Designing a minibinder against a mycobacterial anti-anti-sigma factor

A tyrosine on a loop was the only aromatic residue at this site on the target, an anti-anti-sigma factor from Mycobacteriaceae. The rest of the site combined acidic loop residues with helices bearing small polar and aliphatic side chains. The binder was a helical protein of 81 residues. All structures and changes in binding described here were computed, and none was checked by measurement.

Target sequence: MPPLLTLTSTRTGEGDVVLGAVGEIDLSNVDEFRKAFYDAVAEAEAAGARLVVDFGAVEYVDSAGINVLSAGAEVIHRLIVHPLLKTTFTVSGVTELVAVELASADQAT

Starting binder sequence: SEEAEAEVEAELPPDARIVVRRFFRIRRVYNRIQRRLERRARRLGGRGGRRVLRIAEPLKRPFLRILAYVIRYLRPVQRAQ

Co-folded model of the target and the binder:
Amino acid sequence: MPPLLTLTSTRTGEGDVVLGAVGEIDLSNVDEFRKAFYDAVAEAEAAGARLVVDFGAVEYVDSAGINVLSAGAEVIHRLIVHPLLKTTFTVSGVTELVAVELASADQAT
Amino acid sequence: SEEAEAEVEAELPPDARIVVRRFFRIRRVYNRIQRRLERRARRLGGRGGRRVLRIAEPLKRPFLRILAYVIRYLRPVQRAQ
Repeated sequence: MPPLLTLTSTRTGEGDVVLGAVGEIDLSNVDEFRKAFYDAVAEAEAAGARLVVDFGAVEYVDSAGINVLSAGAEVIHRLIVHPLLKTTFTVSGVTELVAVELASADQAT
Repeated sequence: SEEAEAEVEAELPPDARIVVRRFFRIRRVYNRIQRRLERRARRLGGRGGRRVLRIAEPLKRPFLRILAYVIRYLRPVQRAQ
């Protein structure tokens, strides 16, 4: 069974585009994530807005998902990370490419 | 950064620390090679620069394969904590 992944696109009060994800990212759904990511990039670019990626409710991401983030790192203003992913993102080196913020306790639950 | 790497290592059990430490060495070498190739490609420009980037591309797949192993290895370790 593929893991569940829910993707949303919203705007902040400041006009930032927020790509939110809930669940897990792996090879079974990474194409879905890639599409949503570059759709959000296009939306932010068209609006002259910053892009925020919210992984506060993502409890697992594999190397394919990390590769999507790394390839698009220059266009990500901020990445919000579930505490369970802190080690993964540090080890992979995403924290060297993107400004990373740990999700609050409310998002992590 | 070196501080972030040290924090990760300190939070892991000893066997996982060894795996991650070895991976950090691999990543540093990979990043150094990629940066050198990118700088040379930029300096050469045109067809010469494109040729250099073609040399860099084959390295990405094996690096991502090693990263995939490390992430899979760490998943049960993180859950046990």

In the starting model, the binder's second helix gathered V20, F23 and F24 around target V91, while its R27 hydrogen-bonded to the target backbone. The third helix laid L67 and I71 against the target, paired R75 with target E24, and extended Q78 to the backbone of target L84. Nearer the binder's N-terminus, S1, V8 and E11 met target E96, T90 and K86, respectively. Each mutant was made from the best design so far and compared with it.

1. K60R left predicted binding about the same. The lysine, on the binder's third helix, only grazed target N67, and the arginine made no steady contact with the target. Both side chains are long and positively charged, so the exchange probably altered little at this edge of the interface. The starting design was retained.

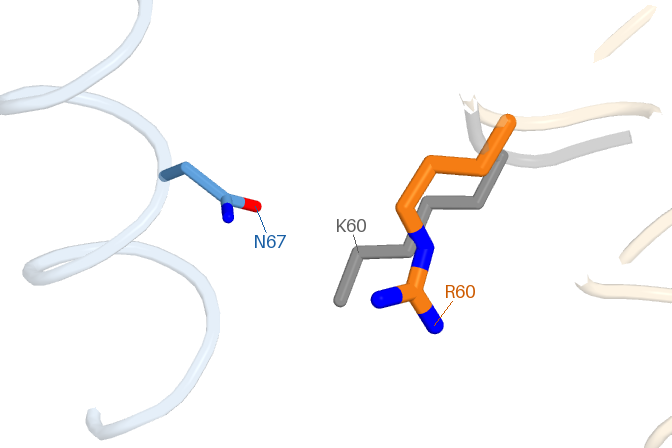
K60R near target N67, with the old side chain in gray, the new one in orange and target residues in blue. The close-ups each come from a single predicted structure, whose polar contacts are dashed; the discussion ignores those that don't recur across predictions.

2. A68G was predicted to strengthen binding. Alanine and glycine alike only brushed target S63, but nearby contacts on the third helix shifted. The backbone of binder L64 gained a hydrogen bond to S63, and binder L67 took over from I71 in packing against target I66. Glycine usually costs a helix some stability, but removing the methyl group may have let this one settle more favorably against the target. This mutant became the best design so far.

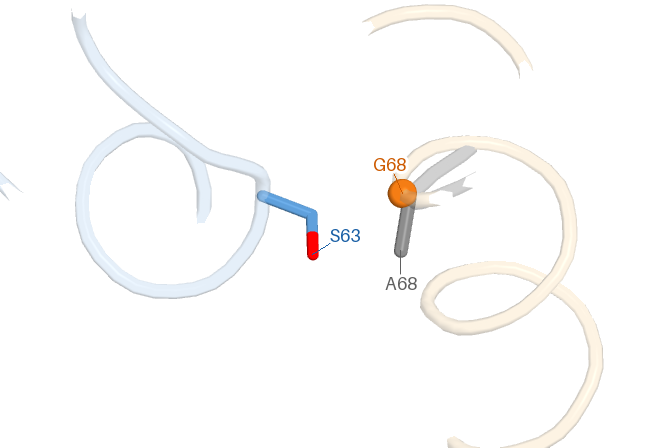
A68G beside target S63.

3. F23M/G68F ranked worse. Binder F23 had packed against target V91, which the more flexible methionine scarcely reached. The phenylalanine at position 68 made only glancing contact with target D62 and S63, a polar patch with little to offer a large hydrophobic ring. Binder V8 gained packing on target T87, and binder F24 on T90, without making up the difference. Either substitution could have been responsible, and neither was kept.

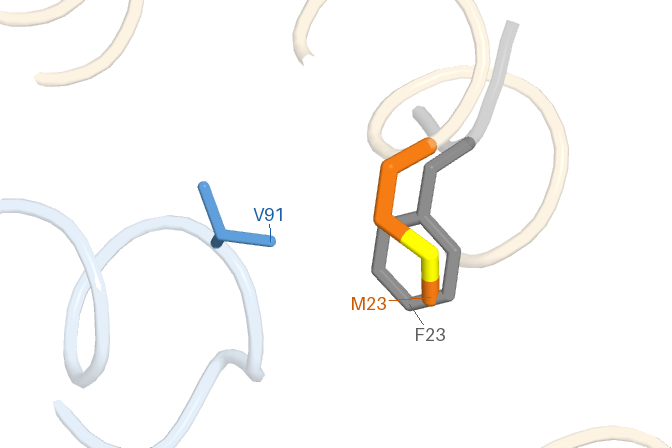
F23M beside target V91.

4. Y69A made no appreciable difference to the modelled interaction. Although position 69 lay on the third helix among interface residues, neither tyrosine nor alanine had a steady contact with the target. The ring appeared dispensable for predicted binding, but removing it brought no gain, so the tyrosine stayed.

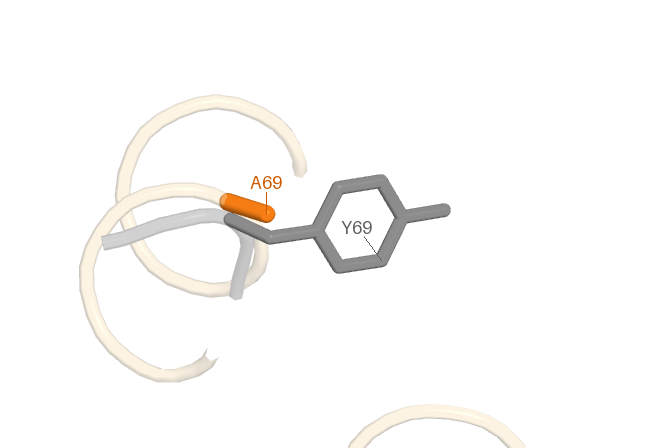
Y69A, with no target residue close enough to be drawn.

5. With R27N/L74F, the design was expected to be a much weaker binder. R27, on the binder's second helix, had hydrogen-bonded to the backbone of target T90 and V91, while binder L74 lightly touched target T87 and V91. The mutant could not be placed on the target with confidence, so its contacts were unknown. Asparagine may have been too short to replace arginine, or phenylalanine too bulky for the space at position 74. Both were discarded.

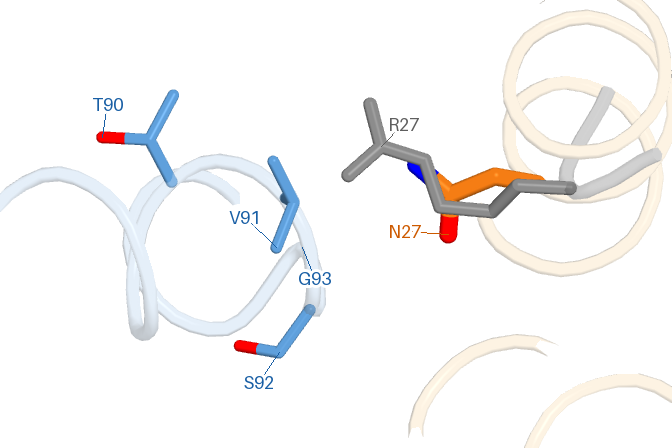
R27N with target T90, V91, S92 and G93.

6. V8W made the modelled interaction much weaker. The valine, on the binder's first helix, had packed on target T90. Tryptophan spread across target T87, T90 and V91, and binder L74 also gained packing on T87. These added contacts did not explain the loss, although the large ring might have strained the fit between the helices. Touching more of the target was no guarantee of a better prediction, and valine was retained.

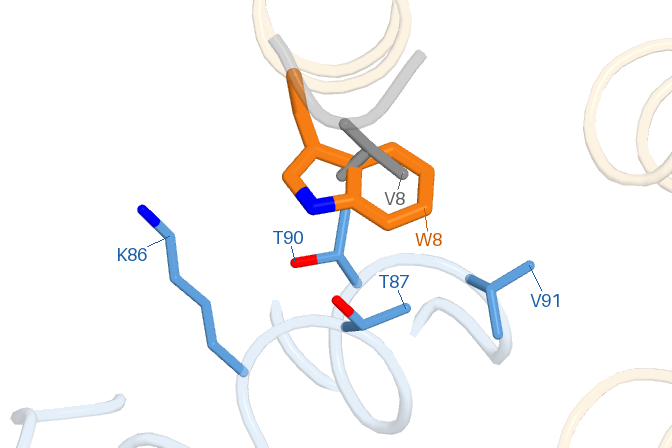
V8W with target K86, T87, T90 and V91.

7. L67S was predicted to weaken binding sharply. The leucine, on the binder's third helix, had rested against target S63, I66 and S92, and the serine mutant yielded no reliable model of the complex. Serine is small and polar, so it presumably could not fill the same space or cover the hydrophobic I66. As a single substitution, this was direct evidence that the prediction depended on the leucine, which stayed.

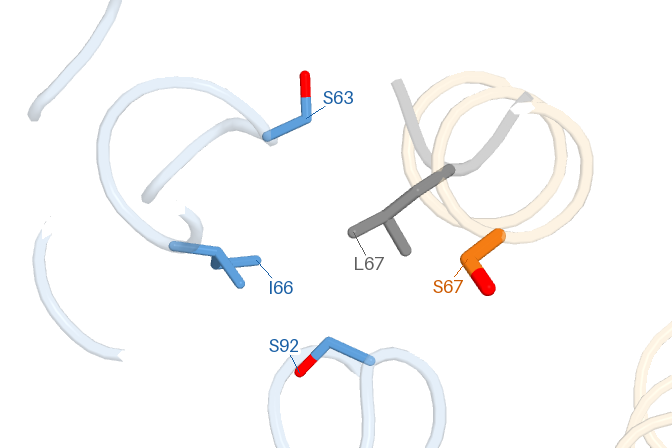
L67S with target S63, I66 and S92.

8. L74Y/R75N ranked far worse. Binder R75 had formed a salt bridge with target E24 and packed against target Y60, whereas its neighbor L74 only skimmed target T87 and V91. The mutant's placement was too uncertain to read contacts from. Asparagine lacks arginine's charge and reach, and tyrosine added bulk at position 74, as phenylalanine had earlier. Either could have accounted for the result, and the pair was dropped.

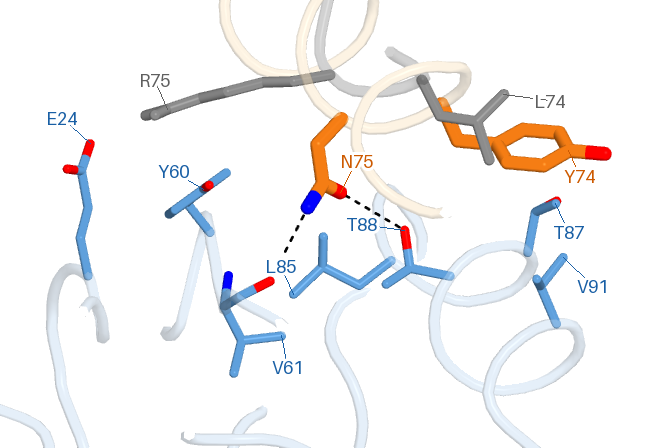
L74Y/R75N with target E24, Y60, V61, L85, T87, T88 and V91.

9. S1M was expected to give a weaker binder. At the binder's N-terminus, the serine had made a backbone hydrogen bond to target E96, and methionine replaced this with packing against the same residue. A hydrophobic side chain is a poor partner for a carboxylate, and it may have shifted the chain end out of hydrogen-bonding position. Serine was kept.

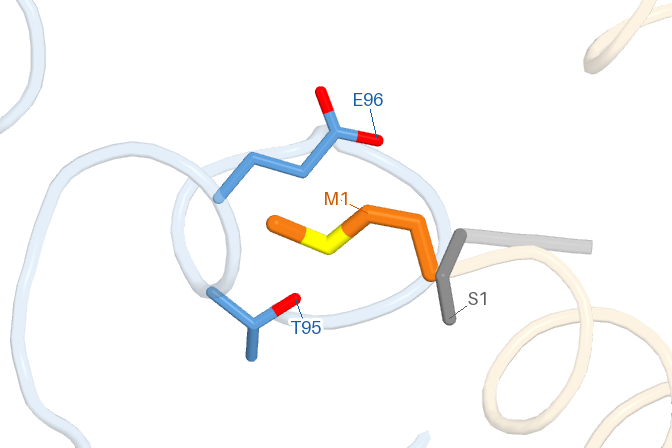
S1M near target T95 and E96.

10. For L67Q/Q78H, the modelled interaction got weaker. Glutamine at binder position 67 kept the packing on target S92 but lost that on S63 and I66. Binder Q78 had hydrogen-bonded to target T88 and the backbone of L84, whereas histidine merely packed on L84. Elsewhere, binder E7 and V8 gained packing on target K86, and V8 on T87. However, binder V20 left target V91, and the hydrogen bonds from binder K60 to target N67 and from binder L64 to target S63 disappeared. Both substitutions plausibly contributed, and neither was carried forward.

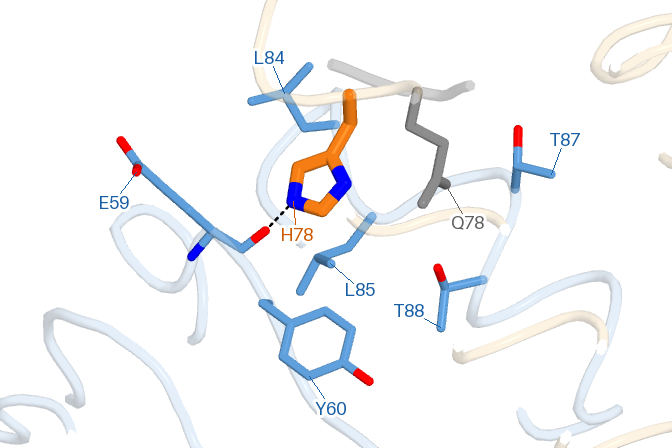
Q78H with target E59, Y60, L84, L85, T87 and T88.

11. I71L/Q78R was predicted to weaken binding greatly. Binder I71 had fitted among target Y60, D62, S63 and T88, but leucine reached only T88. The two are isomers, so the lost packing suggested that the position of the branch mattered. Arginine at position 78 found no steady partner in place of glutamine's hydrogen bonds, and binder V20 and K60 again lost their contacts with target V91 and N67. The two effects could not be separated, and the mutant was set aside.

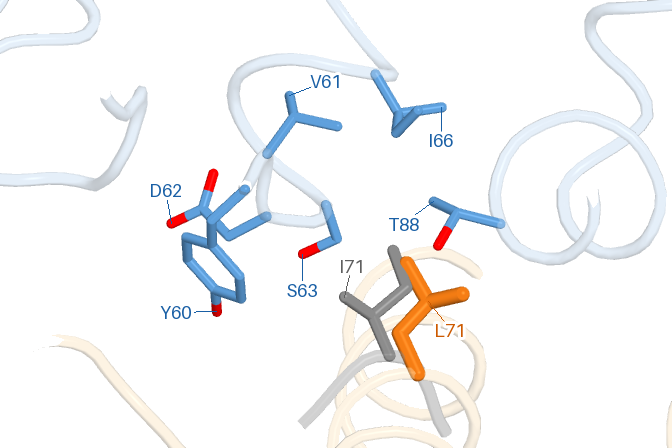
I71L with target Y60, V61, D62, S63, I66 and T88.

12. E38L/G68D ranked worse. Position 38, on the binder's second helix, had no steady target contact with either side chain. Where glycine had only brushed target S63, aspartate packed against it and hydrogen-bonded to both its side chain and backbone, but also brought a negative charge close to target D62. Repulsion may have outweighed the new bonds, though an indirect effect of E38L could not be excluded. Neither substitution was kept.

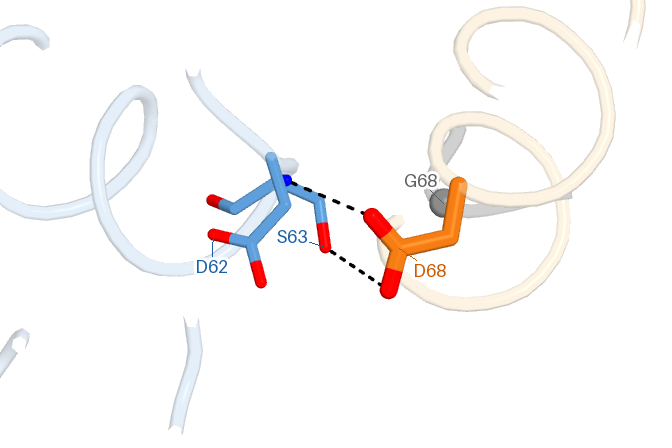
G68D beside target D62 and S63.

13. E38H left the ranking essentially unchanged. Like the glutamate, histidine made no lasting contact with the target. This tolerance made G68D the likelier cause of the previous result, although histidine was an imperfect stand-in for leucine. The best design so far kept its glutamate.

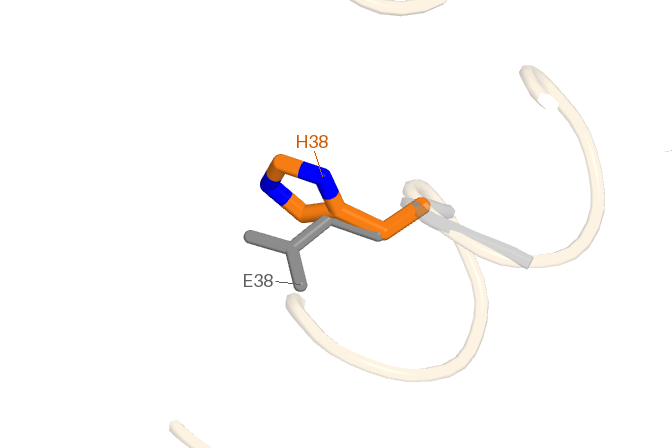
E38H, with no target residue near enough to be shown.

14. Q78W was expected to make a far weaker binder. Tryptophan packed on target T87 and T88 but gave up glutamine's hydrogen bonds to T88 and the L84 backbone. Binder I71 gained target I66 while losing D62, and binder V20 came away from target V91. Histidine, arginine and tryptophan had now all failed to reproduce those hydrogen bonds, suggesting that glutamine's length and amide group suited this spot. It was retained.

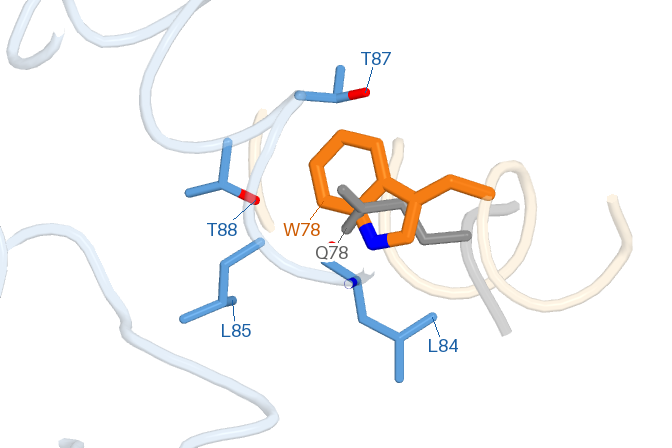
Q78W with target L84, L85, T87 and T88.

15. P58R/L59V was predicted to strengthen binding. Both positions lay on the binder's third helix, and neither had a steady target contact before or after, so direct contacts did not explain the gain. Replacing proline restores a backbone hydrogen-bond donor and might have steadied the helix, while valine might have adjusted packing within the binder. Neither was tested alone, and both were carried forward in the new best design so far.

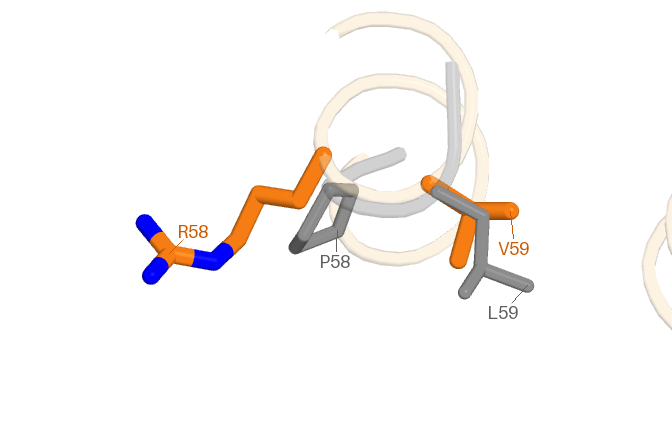
P58R/L59V, with no target residue within drawing range.

16. K60I weakened the modelled interaction. In the best design so far, binder K60 hydrogen-bonded to target N67, which isoleucine only grazed. The hydrogen bond between binder Q78 and target T88 was also lost. Since arginine had been tolerated earlier without a steady contact, the position may have favored a long, positively charged side chain more than one particular bond. Lysine stayed.

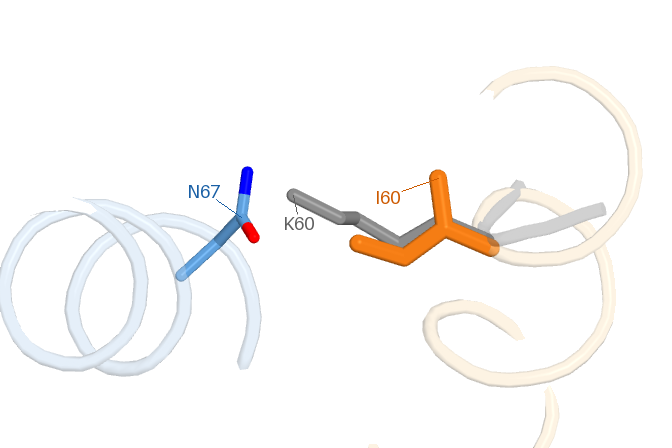
K60I near target N67.

17. R27L/K60T ranked far worse. Binder R27 had hydrogen-bonded to the backbone of target T90 and V91 and packed on G93, while binder K60 bonded to target N67. No trustworthy arrangement of the mutant complex emerged. Leucine's side chain cannot form hydrogen bonds, and threonine is much shorter than lysine, so both interactions were probably compromised. Their separate costs remained unknown, and neither substitution was kept.

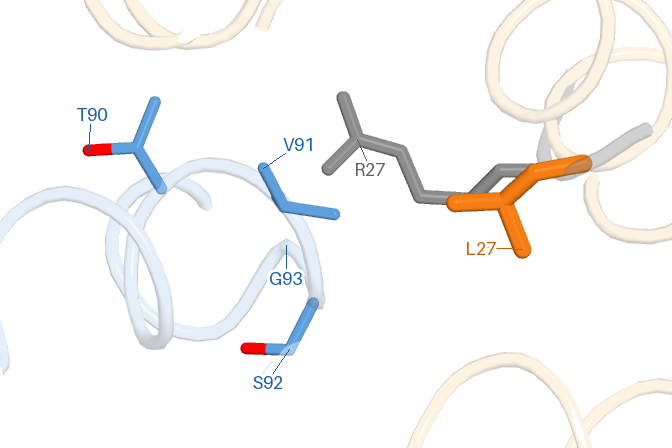
R27L, laid onto the earlier design's pose, with target T90, V91, S92 and G93.

The best design overall was mutant 15, which carried P58R/L59V/A68G. It ranked far better than the start, and its interface was predicted with confidence. Its model also showed binder L64 packing on target N67 and binder R79 joining R75 in pairing with target E24.

Final binder sequence: SEEAEAEVEAELPPDARIVVRRFFRIRRVYNRIQRRLERRARRLGGRGGRRVLRIAERVKRPFLRILGYVIRYLRPVQRAQ

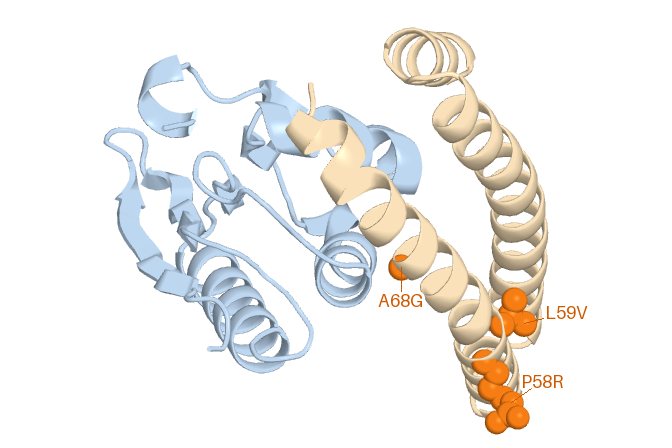
The final complex, with the target in pale blue, the binder in pale orange and side chains that differ from the start as orange spheres.

Against this target, the predictions favored closely fitted hydrophobic side chains supported by well-placed polar ones. On the binder, that meant leucine at 67 against target I66, a compact valine at 8 against T90, and the V20, F23 and F24 cluster around V91. They also favored glutamine at 78 for target L84 and T88, a long basic residue at 60 near target N67, serine at 1 near E96, and glycine at 68 beside S63. Binder I71 against target Y60, R27 against the T90 and V91 backbone, and R75 against E24 appeared worth preserving, though each was changed only alongside another residue. Away from the target, R58 and V59 were favored as a pair, while positions 38 and 69 showed some tolerance.

The predictions argued against tryptophan at binder positions 8 and 78, a polar residue at 67, and trading hydrogen bonds for hydrophobic contact at 1 or 60. With less certainty, they also disfavored aromatic rings at 68 or 74 and a negative charge beside target D62.